The target is the autoproteolytic subunit of the bacterial translesion error-prone DNA polymerase V.

Target sequence: MVVGVTVSRLLRIEPAVHPCVVAVAGARVSAGWPSPADDYLDGHIDLSEHLIPRPSSTFLIRVSGWSMRDAGIADGDELIVDRAIEARDGQIVVAVVDDEFVVKTLCLRPPPPRLVAAHPDFPDIALPGRDVQVWGTVTYVLHHAP

Starting binder sequence: SLIMLSLMIKKYLKMFNSFKKNGEAKEVVKEFDKFMKKHGLTDESTEEEFEKLSDKEMKELQRIFIKGFKEYDKIEAKKKKQ

Folding the sequences together gives this model.
Amino acid sequence: MVVGVTVSRLLRIEPAVHPCVVAVAGARVSAGWPSPADDYLDGHIDLSEHLIPRPSSTFLIRVSGWSMRDAGIADGDELIVDRAIEARDGQIVVAVVDDEFVVKTLCLRPPPPRLVAAHPDFPDIALPGRDVQVWGTVTYVLHHAP
Amino acid sequence: SLIMLSLMIKKYLKMFNSFKKNGEAKEVVKEFDKFMKKHGLTDESTEEEFEKLSDKEMKELQRIFIKGFKEYDKIEAKKKKQ
Repeated sequence: MVVGVTVSRLLRIEPAVHPCVVAVAGARVSAGWPSPADDYLDGHIDLSEHLIPRPSSTFLIRVSGWSMRDAGIADGDELIVDRAIEARDGQIVVAVVDDEFVVKTLCLRPPPPRLVAAHPDFPDIALPGRDVQVWGTVTYVLHHAP
Repeated sequence: SLIMLSLMIKKYLKMFNSFKKNGEAKEVVKEFDKFMKKHGLTDESTEEEFEKLSDKEMKELQRIFIKGFKEYDKIEAKKKKQ
């Protein structure tokens, strides 16, 4: 199982499943008052719980092509996208613009709210008065290491 | 462009099957069924079979999924206003 690139492995791990527990390599668990996350006390974490705390609202999206390089996202990368998160100023979002999914930076300040491309040749997309939906908030980019 | 992953495919299939069962979003369900039939795809199709779609065909499927999510969000919003 390769967590960073395999969507089908996540689907197969569902309900009659073993937790996807991994050792925290080279990490030191904070010593002190008990951690709210029991996984850290054992030097292990449940990776799926760590990355996907809300599975019902979370999607894994694989990026193809190089159009996302300005957002620091390479071809073959996977995005963990949570639809339950209200995106904040400066966060990377998946939005629907003209019936297509796009990845942009959400800029709320200063008003008006807009989607900002990471490329200078693309104009900002204003949210008010246009058919634009912030579809979900990107919480992780799973970059496939060479 | 963004390409649908197998995890999203199963969630899309589940969403459309719910629409069919409840008689919801009939127009987008018709678009979905027509697309699936045209490409020889079924609810039991593997992610490999979906990945054989061309970029153009995948964009068409993506547009159908976007319409489906718009209908889903409307339905869920009505449930929360009870």

All structures described here, and every gain, loss or lack of change in affinity, are computational estimates rather than measurements.

## Step 1

With p.Ser6Leu, p.Leu7His, p.Phe69Met and p.Lys70Met in the binder, predicted affinity goes down. No reliable complex is modelled. In the starting design, Ser6 has no stable contact, Leu7 rests on target Leu60, Phe69 lies against target Phe59 and Trp135, and Lys70 pairs with target Asp99. Disturbing two hydrophobic contacts and a salt bridge could explain the decline, but the effects cannot be separated.

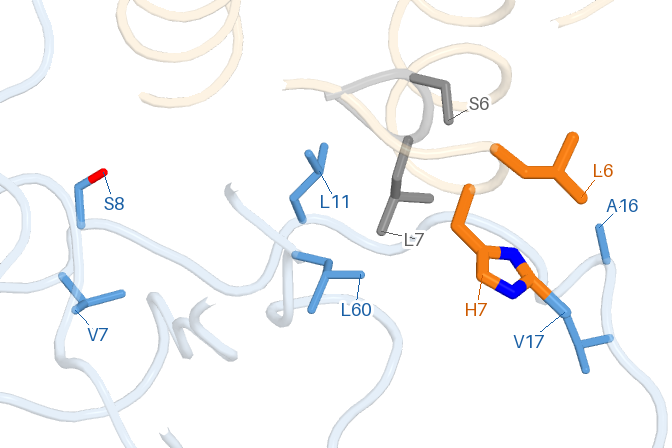
Binder p.Leu7His and p.Ser6Leu with target Val7, Leu11 and Leu60, showing old side chains in gray, new ones in orange and target residues in blue. In every panel, a dashed line is a polar contact in that particular model; the description keeps to bonds found in a majority of the models.

## Step 2

The p.Lys11Leu, p.Gln62Lys and p.Ile66Phe substitutions sharply reduce predicted affinity. The variant cannot be placed with confidence. In the parent sequence, Lys11 hydrogen-bonds to the target backbone at Pro55 and Thr58, Gln62 does so at Phe101, and Ile66 sits against target Val96, Asp99, Glu100 and Phe101. Leucine cannot supply the bonds of Lys11, and phenylalanine may be too bulky for the site of Ile66.

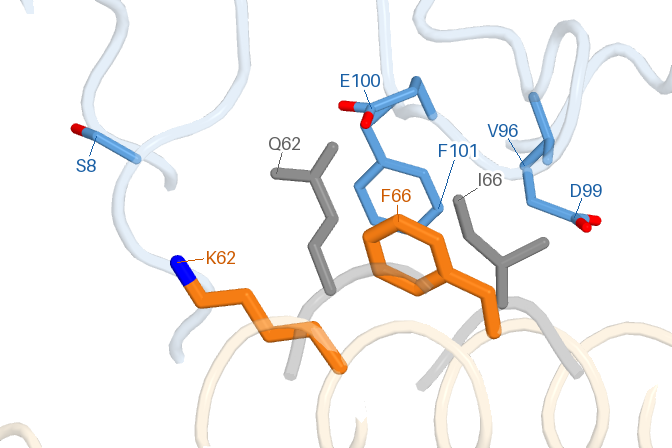
Binder p.Ile66Phe and p.Gln62Lys with target Val96, Asp99, Glu100 and Phe101.

## Step 3

The p.Met4Ile variant is expected to bind about as well as the parent sequence. Met4, in the binder's strand, contacts target Phe101, whereas Ile4 only grazes target Ile61 and Arg62. Binder Gln62 also loses its hydrogen bond to the target's Phe101 backbone, so neither interaction appears essential. The parent sequence is retained.

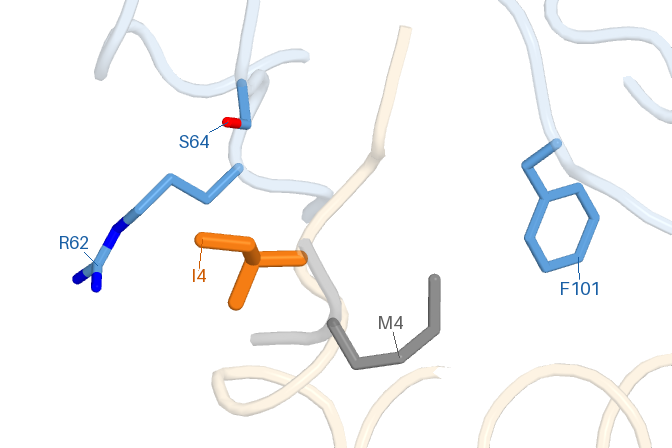
Binder p.Met4Ile with target Arg62, Ser64 and Phe101.

## Step 4

For p.Leu7Phe, p.Glu51Asp and p.Gly68Met, predicted affinity is flat. The binder shifts, and position 7 exchanges packing on target Leu60 for a glancing contact with target Glu14. The shorter Asp51 lacks the salt bridge to target Arg62, position 68 stays unengaged, and binder Gln62 leaves target Phe101. The contacts do not explain why these losses are tolerated, and the substitutions are not adopted.

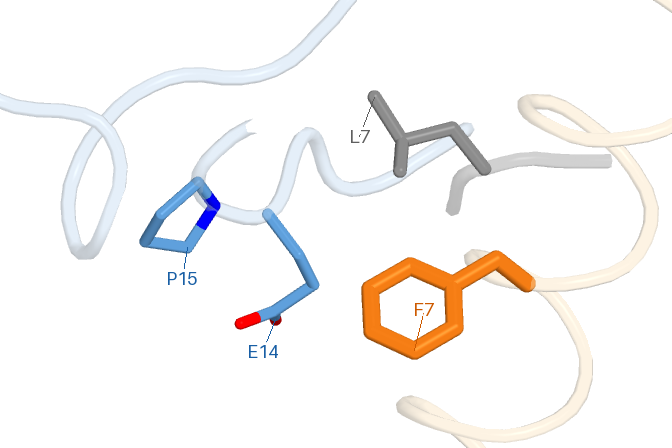
Binder p.Leu7Phe near target Glu14 and Pro15, with the old binder overlaid on the new pose.

## Step 5

The combination of p.Leu5Asn, p.Glu47Thr and p.Ile66Phe greatly weakens predicted binding. The binder's placement becomes uncertain. Glu47 has no lasting contact to lose, but polar asparagine is a poor substitute for Leu5, which lies along target Leu60, Ile61 and Arg62. Phe66 again accompanies a large decline, making it suspect, although it is never tested alone.

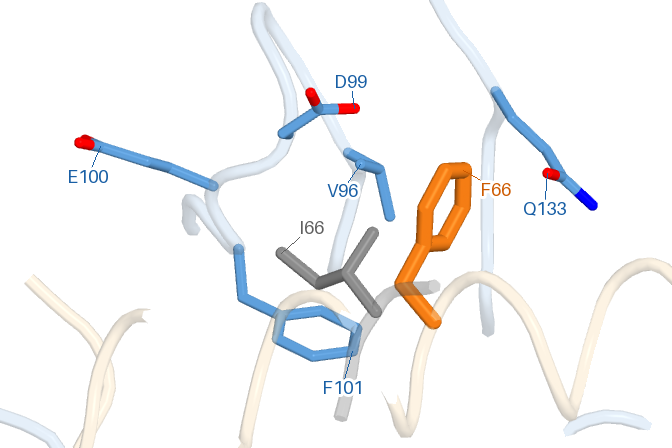
Binder p.Ile66Phe with target Val96, Asp99, Glu100 and Phe101.

## Step 6

The p.Ile3Asp and p.Glu44Lys variant is predicted to bind much as the parent sequence does. Ile3, in the binder's N-terminal loop, packs against target Ser64, while Asp3 merely brushes Ser64 and Arg62. Position 44 makes no persistent contact with either charge. In this pose the aspartate finds no firm partner, and the parent sequence stands.

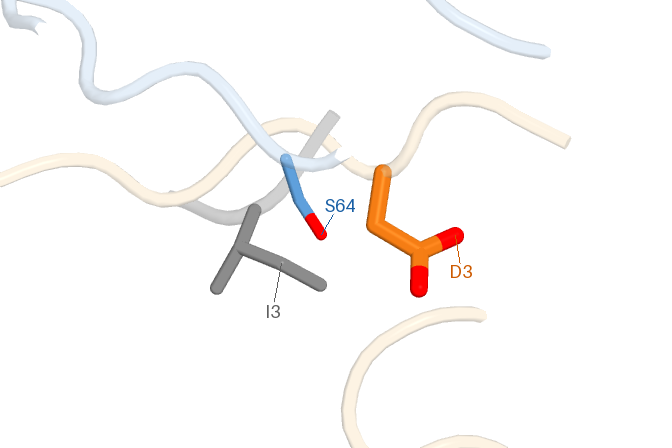
Binder p.Ile3Asp beside target Ser64, with the old binder overlaid on the new pose.

## Step 7

With p.Glu47Ser and p.Lys70Tyr, predicted affinity falls. No dependable pose emerges. Since binder Glu47 does not engage the target, the likelier cause is that uncharged tyrosine cannot replace the salt bridge from binder Lys70 to target Asp99. This agrees with step 1, which also removes that charge.

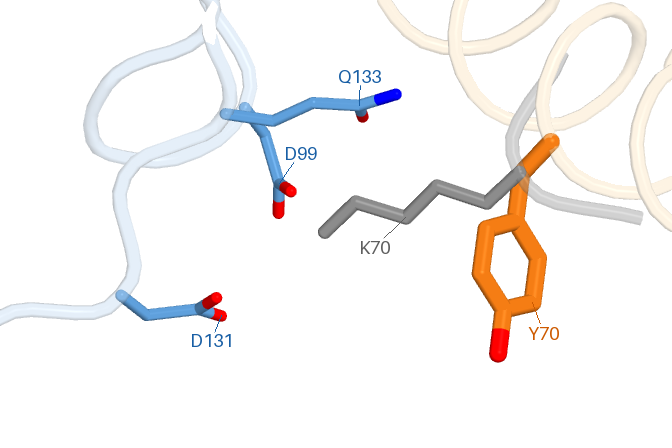
Binder p.Lys70Tyr with target Asp99, Asp131 and Gln133.

## Step 8

The p.Leu2Asp, p.Ile3Asp, p.Ser6His and p.Lys14Glu substitutions enhance predicted affinity. The variant becomes the parent sequence, and its pose is different. Leu2 contacts target Phe101 through Val103, whereas Asp2 keeps Val102, hydrogen-bonds to Ser67 and forms a salt bridge with Lys104. Asp3 settles against the target's Val63–Ser67 segment, bonding to Ser67 and to the backbone of Trp66 and Ser67. Loop amides of this kind are natural partners for a carboxylate.

Binder His6, unlike Ser6, pairs backbone to backbone with target Arg62 and hydrogen-bonds to target Ser64, while binder Glu14 only skims target Ile13. Binder Met4 gains a backbone bond to target Ser64, and binder Leu5 reaches target Val63 and Val94. Binder Met8 and Gln62 leave target Phe59 and Phe101, respectively. The binder's strand appears to have realigned along the target's strand. Because Asp3 brings no gain in step 6, any benefit from it probably depends on the accompanying changes.

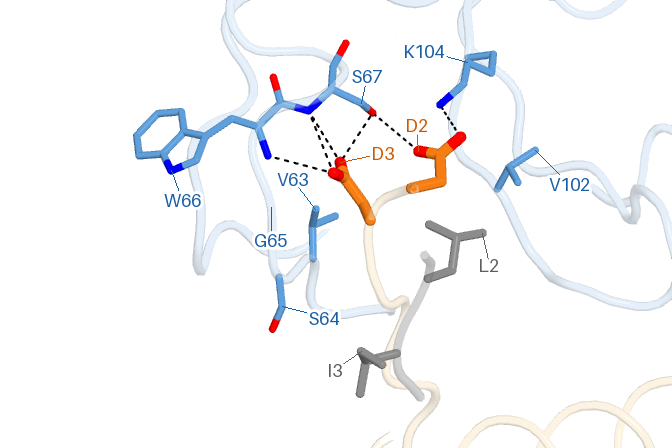
Binder p.Ile3Asp and p.Leu2Asp with target Ser64, Trp66, Ser67 and Lys104, with the old binder overlaid on the new pose.

## Step 9

The p.Asp3His and p.Lys10Ser variant is expected to bind less tightly than the parent sequence. His3 keeps none of the aspartate's contacts with the target loop, and position 10 is unengaged throughout. As the pose moves, binder Asp2 loses target Ser67 and Lys104, and binder Met4 loses its backbone bond to target Ser64. Asp3 thus seems to anchor the N-terminus in the realigned pose.

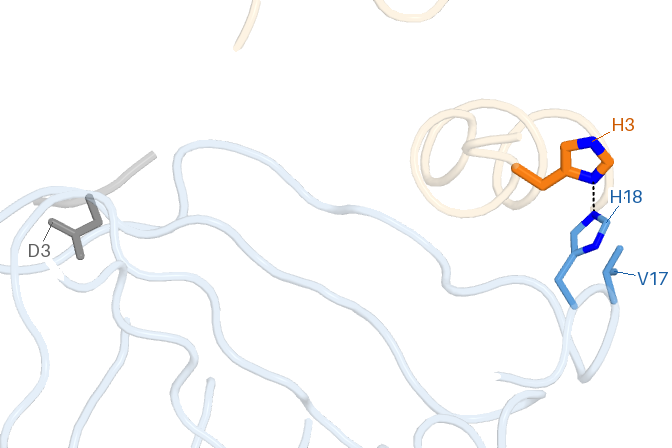
Binder p.Asp3His near target Val17 and His18, with the old binder overlaid on the new pose.

## Step 10

With p.Leu7Phe, predicted affinity goes up. Leu7 now faces target Ile61, Phe101 and Trp135, and the larger ring keeps these contacts while reaching Phe59. Binder Gln62 also regains target Phe101. Phenylalanine plausibly fills this aromatic patch better, an opportunity it lacks in the pose of step 4. The substitution is carried forward.

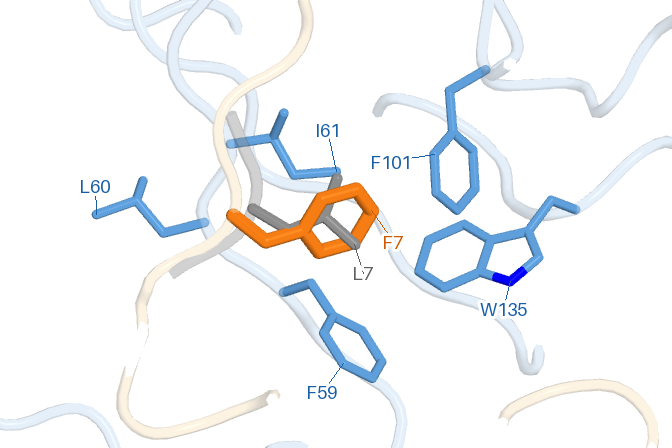
Binder p.Leu7Phe with target Phe59, Ile61, Phe101 and Trp135.

## Step 11

The p.Met4Ile and p.Gln62Asn substitutions strengthen predicted binding. Both are kept, although each preserves the existing contact: position 4 bonds to the backbone of target Ser64, and position 62 rests on target Phe101. Binder His6 adds a hydrogen bond to target Arg62, while binder Leu5 and Lys59 lose target Val102 and Glu100, respectively. Beta-branched isoleucine may stabilize the newly paired strand, which could explain its lack of effect in step 3, but its contribution here is not isolated.

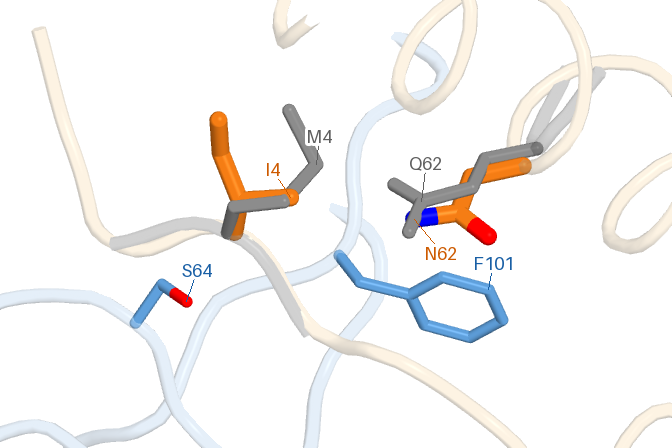
Binder p.Met4Ile and p.Gln62Asn with target Ser64 and Phe101.

## Step 12

The p.Met8Asp, p.Lys10Gly and p.Lys59Arg variant is predicted to bind more tightly than the parent sequence, which it replaces. Met8 packs and pairs its backbone with target Leu60, whereas Asp8 only lightly contacts target Leu60 and Leu10 through Arg12. Gly10 comes just within reach of target Arg12, and position 59 stays marginal to target Glu100. Binder Phe7 picks up target Phe59 again. A more negative binder surface may suit target Arg12, but the contacts offer no clear explanation.

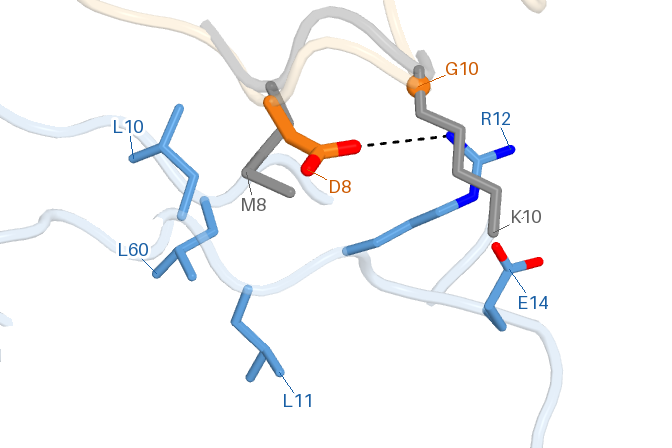
Binder p.Met8Asp and p.Lys10Gly with target Leu11, Arg12 and Leu60.

## Step 13

For p.Glu51Asp, p.Lys70Arg and p.Lys80Ala, predicted affinity stays level. Asp51 turns a marginal contact with target Arg62 into a salt bridge, Arg70 preserves the pairing with target Asp99, and position 80 remains unengaged. Binder Asp8 gains contacts with target Leu11 and Arg12, but binder His6 loses a hydrogen bond to target Arg62 and binder Phe7 leaves target Phe59. These changes may cancel, and the substitutions are not kept.

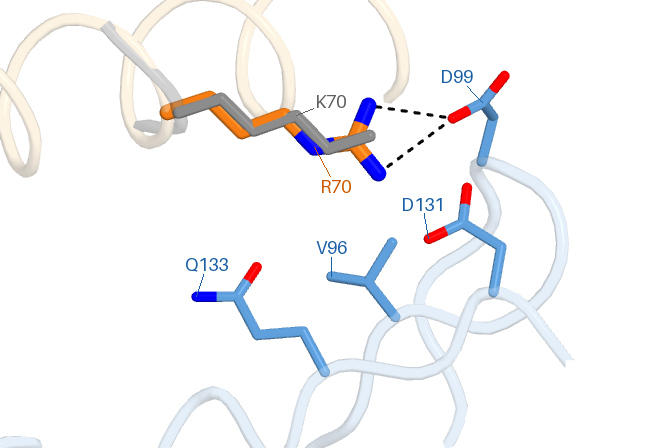
Binder p.Lys70Arg with target Asp99, Asp131 and Gln133.

## Step 14

The p.Glu49Asp substitution is predicted to be neutral. Neither acid at this position in the binder's third helix holds a contact with the target. Binder Phe65 comes to rest on target Phe101 without evident benefit, and the parent sequence is unchanged.

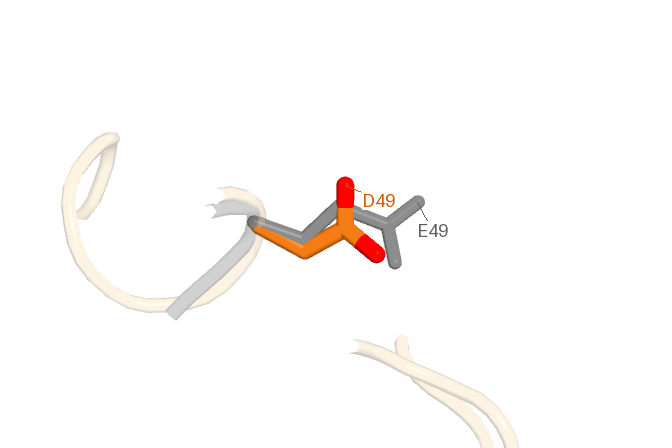
Binder p.Glu49Asp, with no target residue close enough to be drawn.

## Step 15

The p.Leu5Tyr and p.His6Leu variant is expected to bind more weakly than the parent sequence. Tyr5 keeps most of the leucine's contacts and adds target Val102 and a bond to the Val103 backbone, but loses Val94. Leu6 preserves the strand pairing with target Arg62 but cannot make the histidine's side-chain hydrogen bonds to Arg62 and Ser64. Poorer hydrophobic fit, lost polar contacts or both may be responsible.

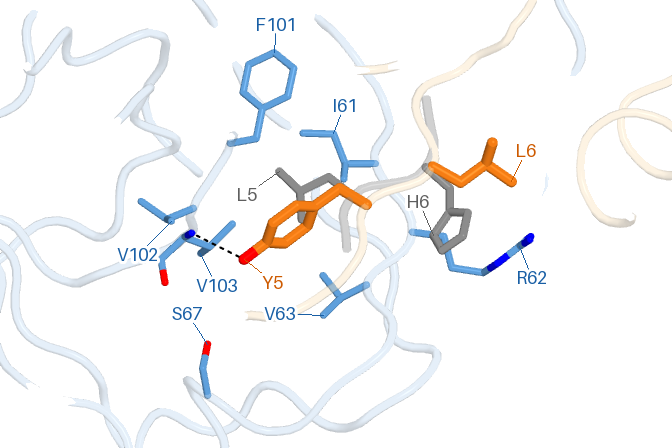
Binder p.Leu5Tyr and p.His6Leu with target Ile61, Arg62, Val63 and Val103.

## Step 16

With p.Tyr12Val and p.Lys70Arg, predicted affinity rises, and both are retained. Position 12 has no stable target contact before or after. Lys70 pairs only with target Asp99, whereas the broader guanidinium group of Arg70 also reaches target Asp131. Binder Phe69 gains target Phe101, and binder Phe7 loses target Phe59. The added salt bridge is a plausible cause, but Arg70 does not form it in step 13, so Val12 may contribute indirectly.

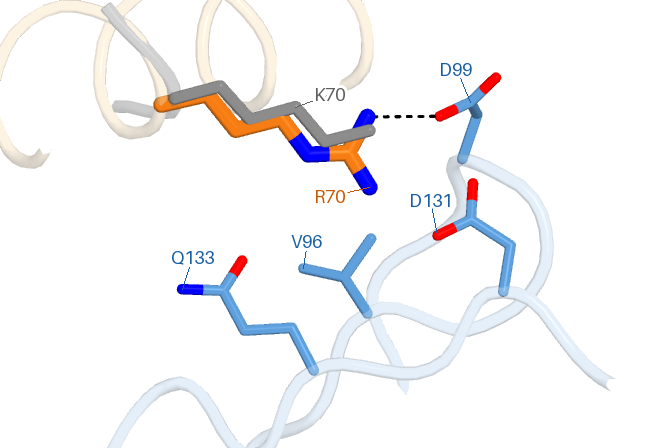
Binder p.Lys70Arg with target Val96, Asp99, Asp131 and Gln133.

## Final design

The best design combines the substitutions of steps 8, 10, 11, 12 and 16. Its interface is modelled with confidence, and its predicted binding is far stronger than that of the starting design.

Final binder sequence: SDDILHFDIGKVLEMFNSFKKNGEAKEVVKEFDKFMKKHGLTDESTEEEFEKLSDKEMRELNRIFIKGFREYDKIEAKKKKQ

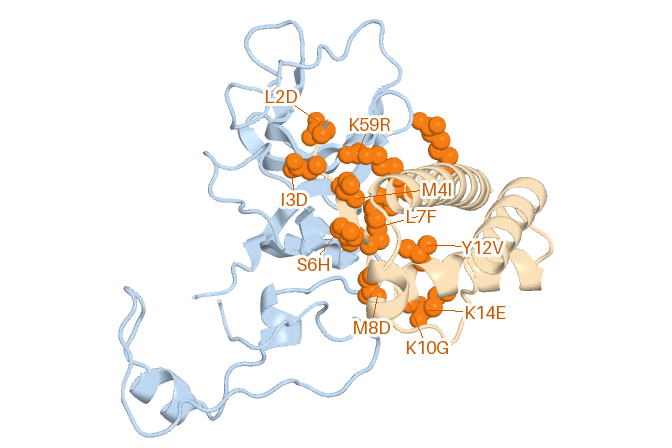
The final complex, with the target in pale blue, the binder in pale orange and side chains that differ from the start as orange spheres.

## What the predictions favor

The predictions favor a binder strand whose residues 4, 6 and 8 pair with the target backbone at Ser64, Arg62 and Leu60. Ahead of this strand, binder Asp2 meets target Lys104 and binder Asp3 engages the target's Trp66–Ser67 loop. Within it, position 5 suits leucine against target Val63, Val94 and Val103, position 6 suits a hydrogen-bonding histidine, and position 7 suits phenylalanine against target Ile61, Phe101 and Trp135.

The binder's last helix extends the hydrophobic contact through Ile66 and Phe69. Charged residues complete the modelled interface: binder Arg70 pairs with target Asp99 and Asp131, Arg63 with target Glu100, Asp73 with target Arg83, and Glu51 with target Arg62, while binder Lys11 bonds to the target backbone at Pro55 and Ser56.

The changes to avoid in the binder are histidine at position 3, asparagine or tyrosine at 5, leucine at 6 or 11, phenylalanine at 66 and loss of the positive charge at 70. Each is seen only alongside other substitutions, so these cautions are inferences from the predictions.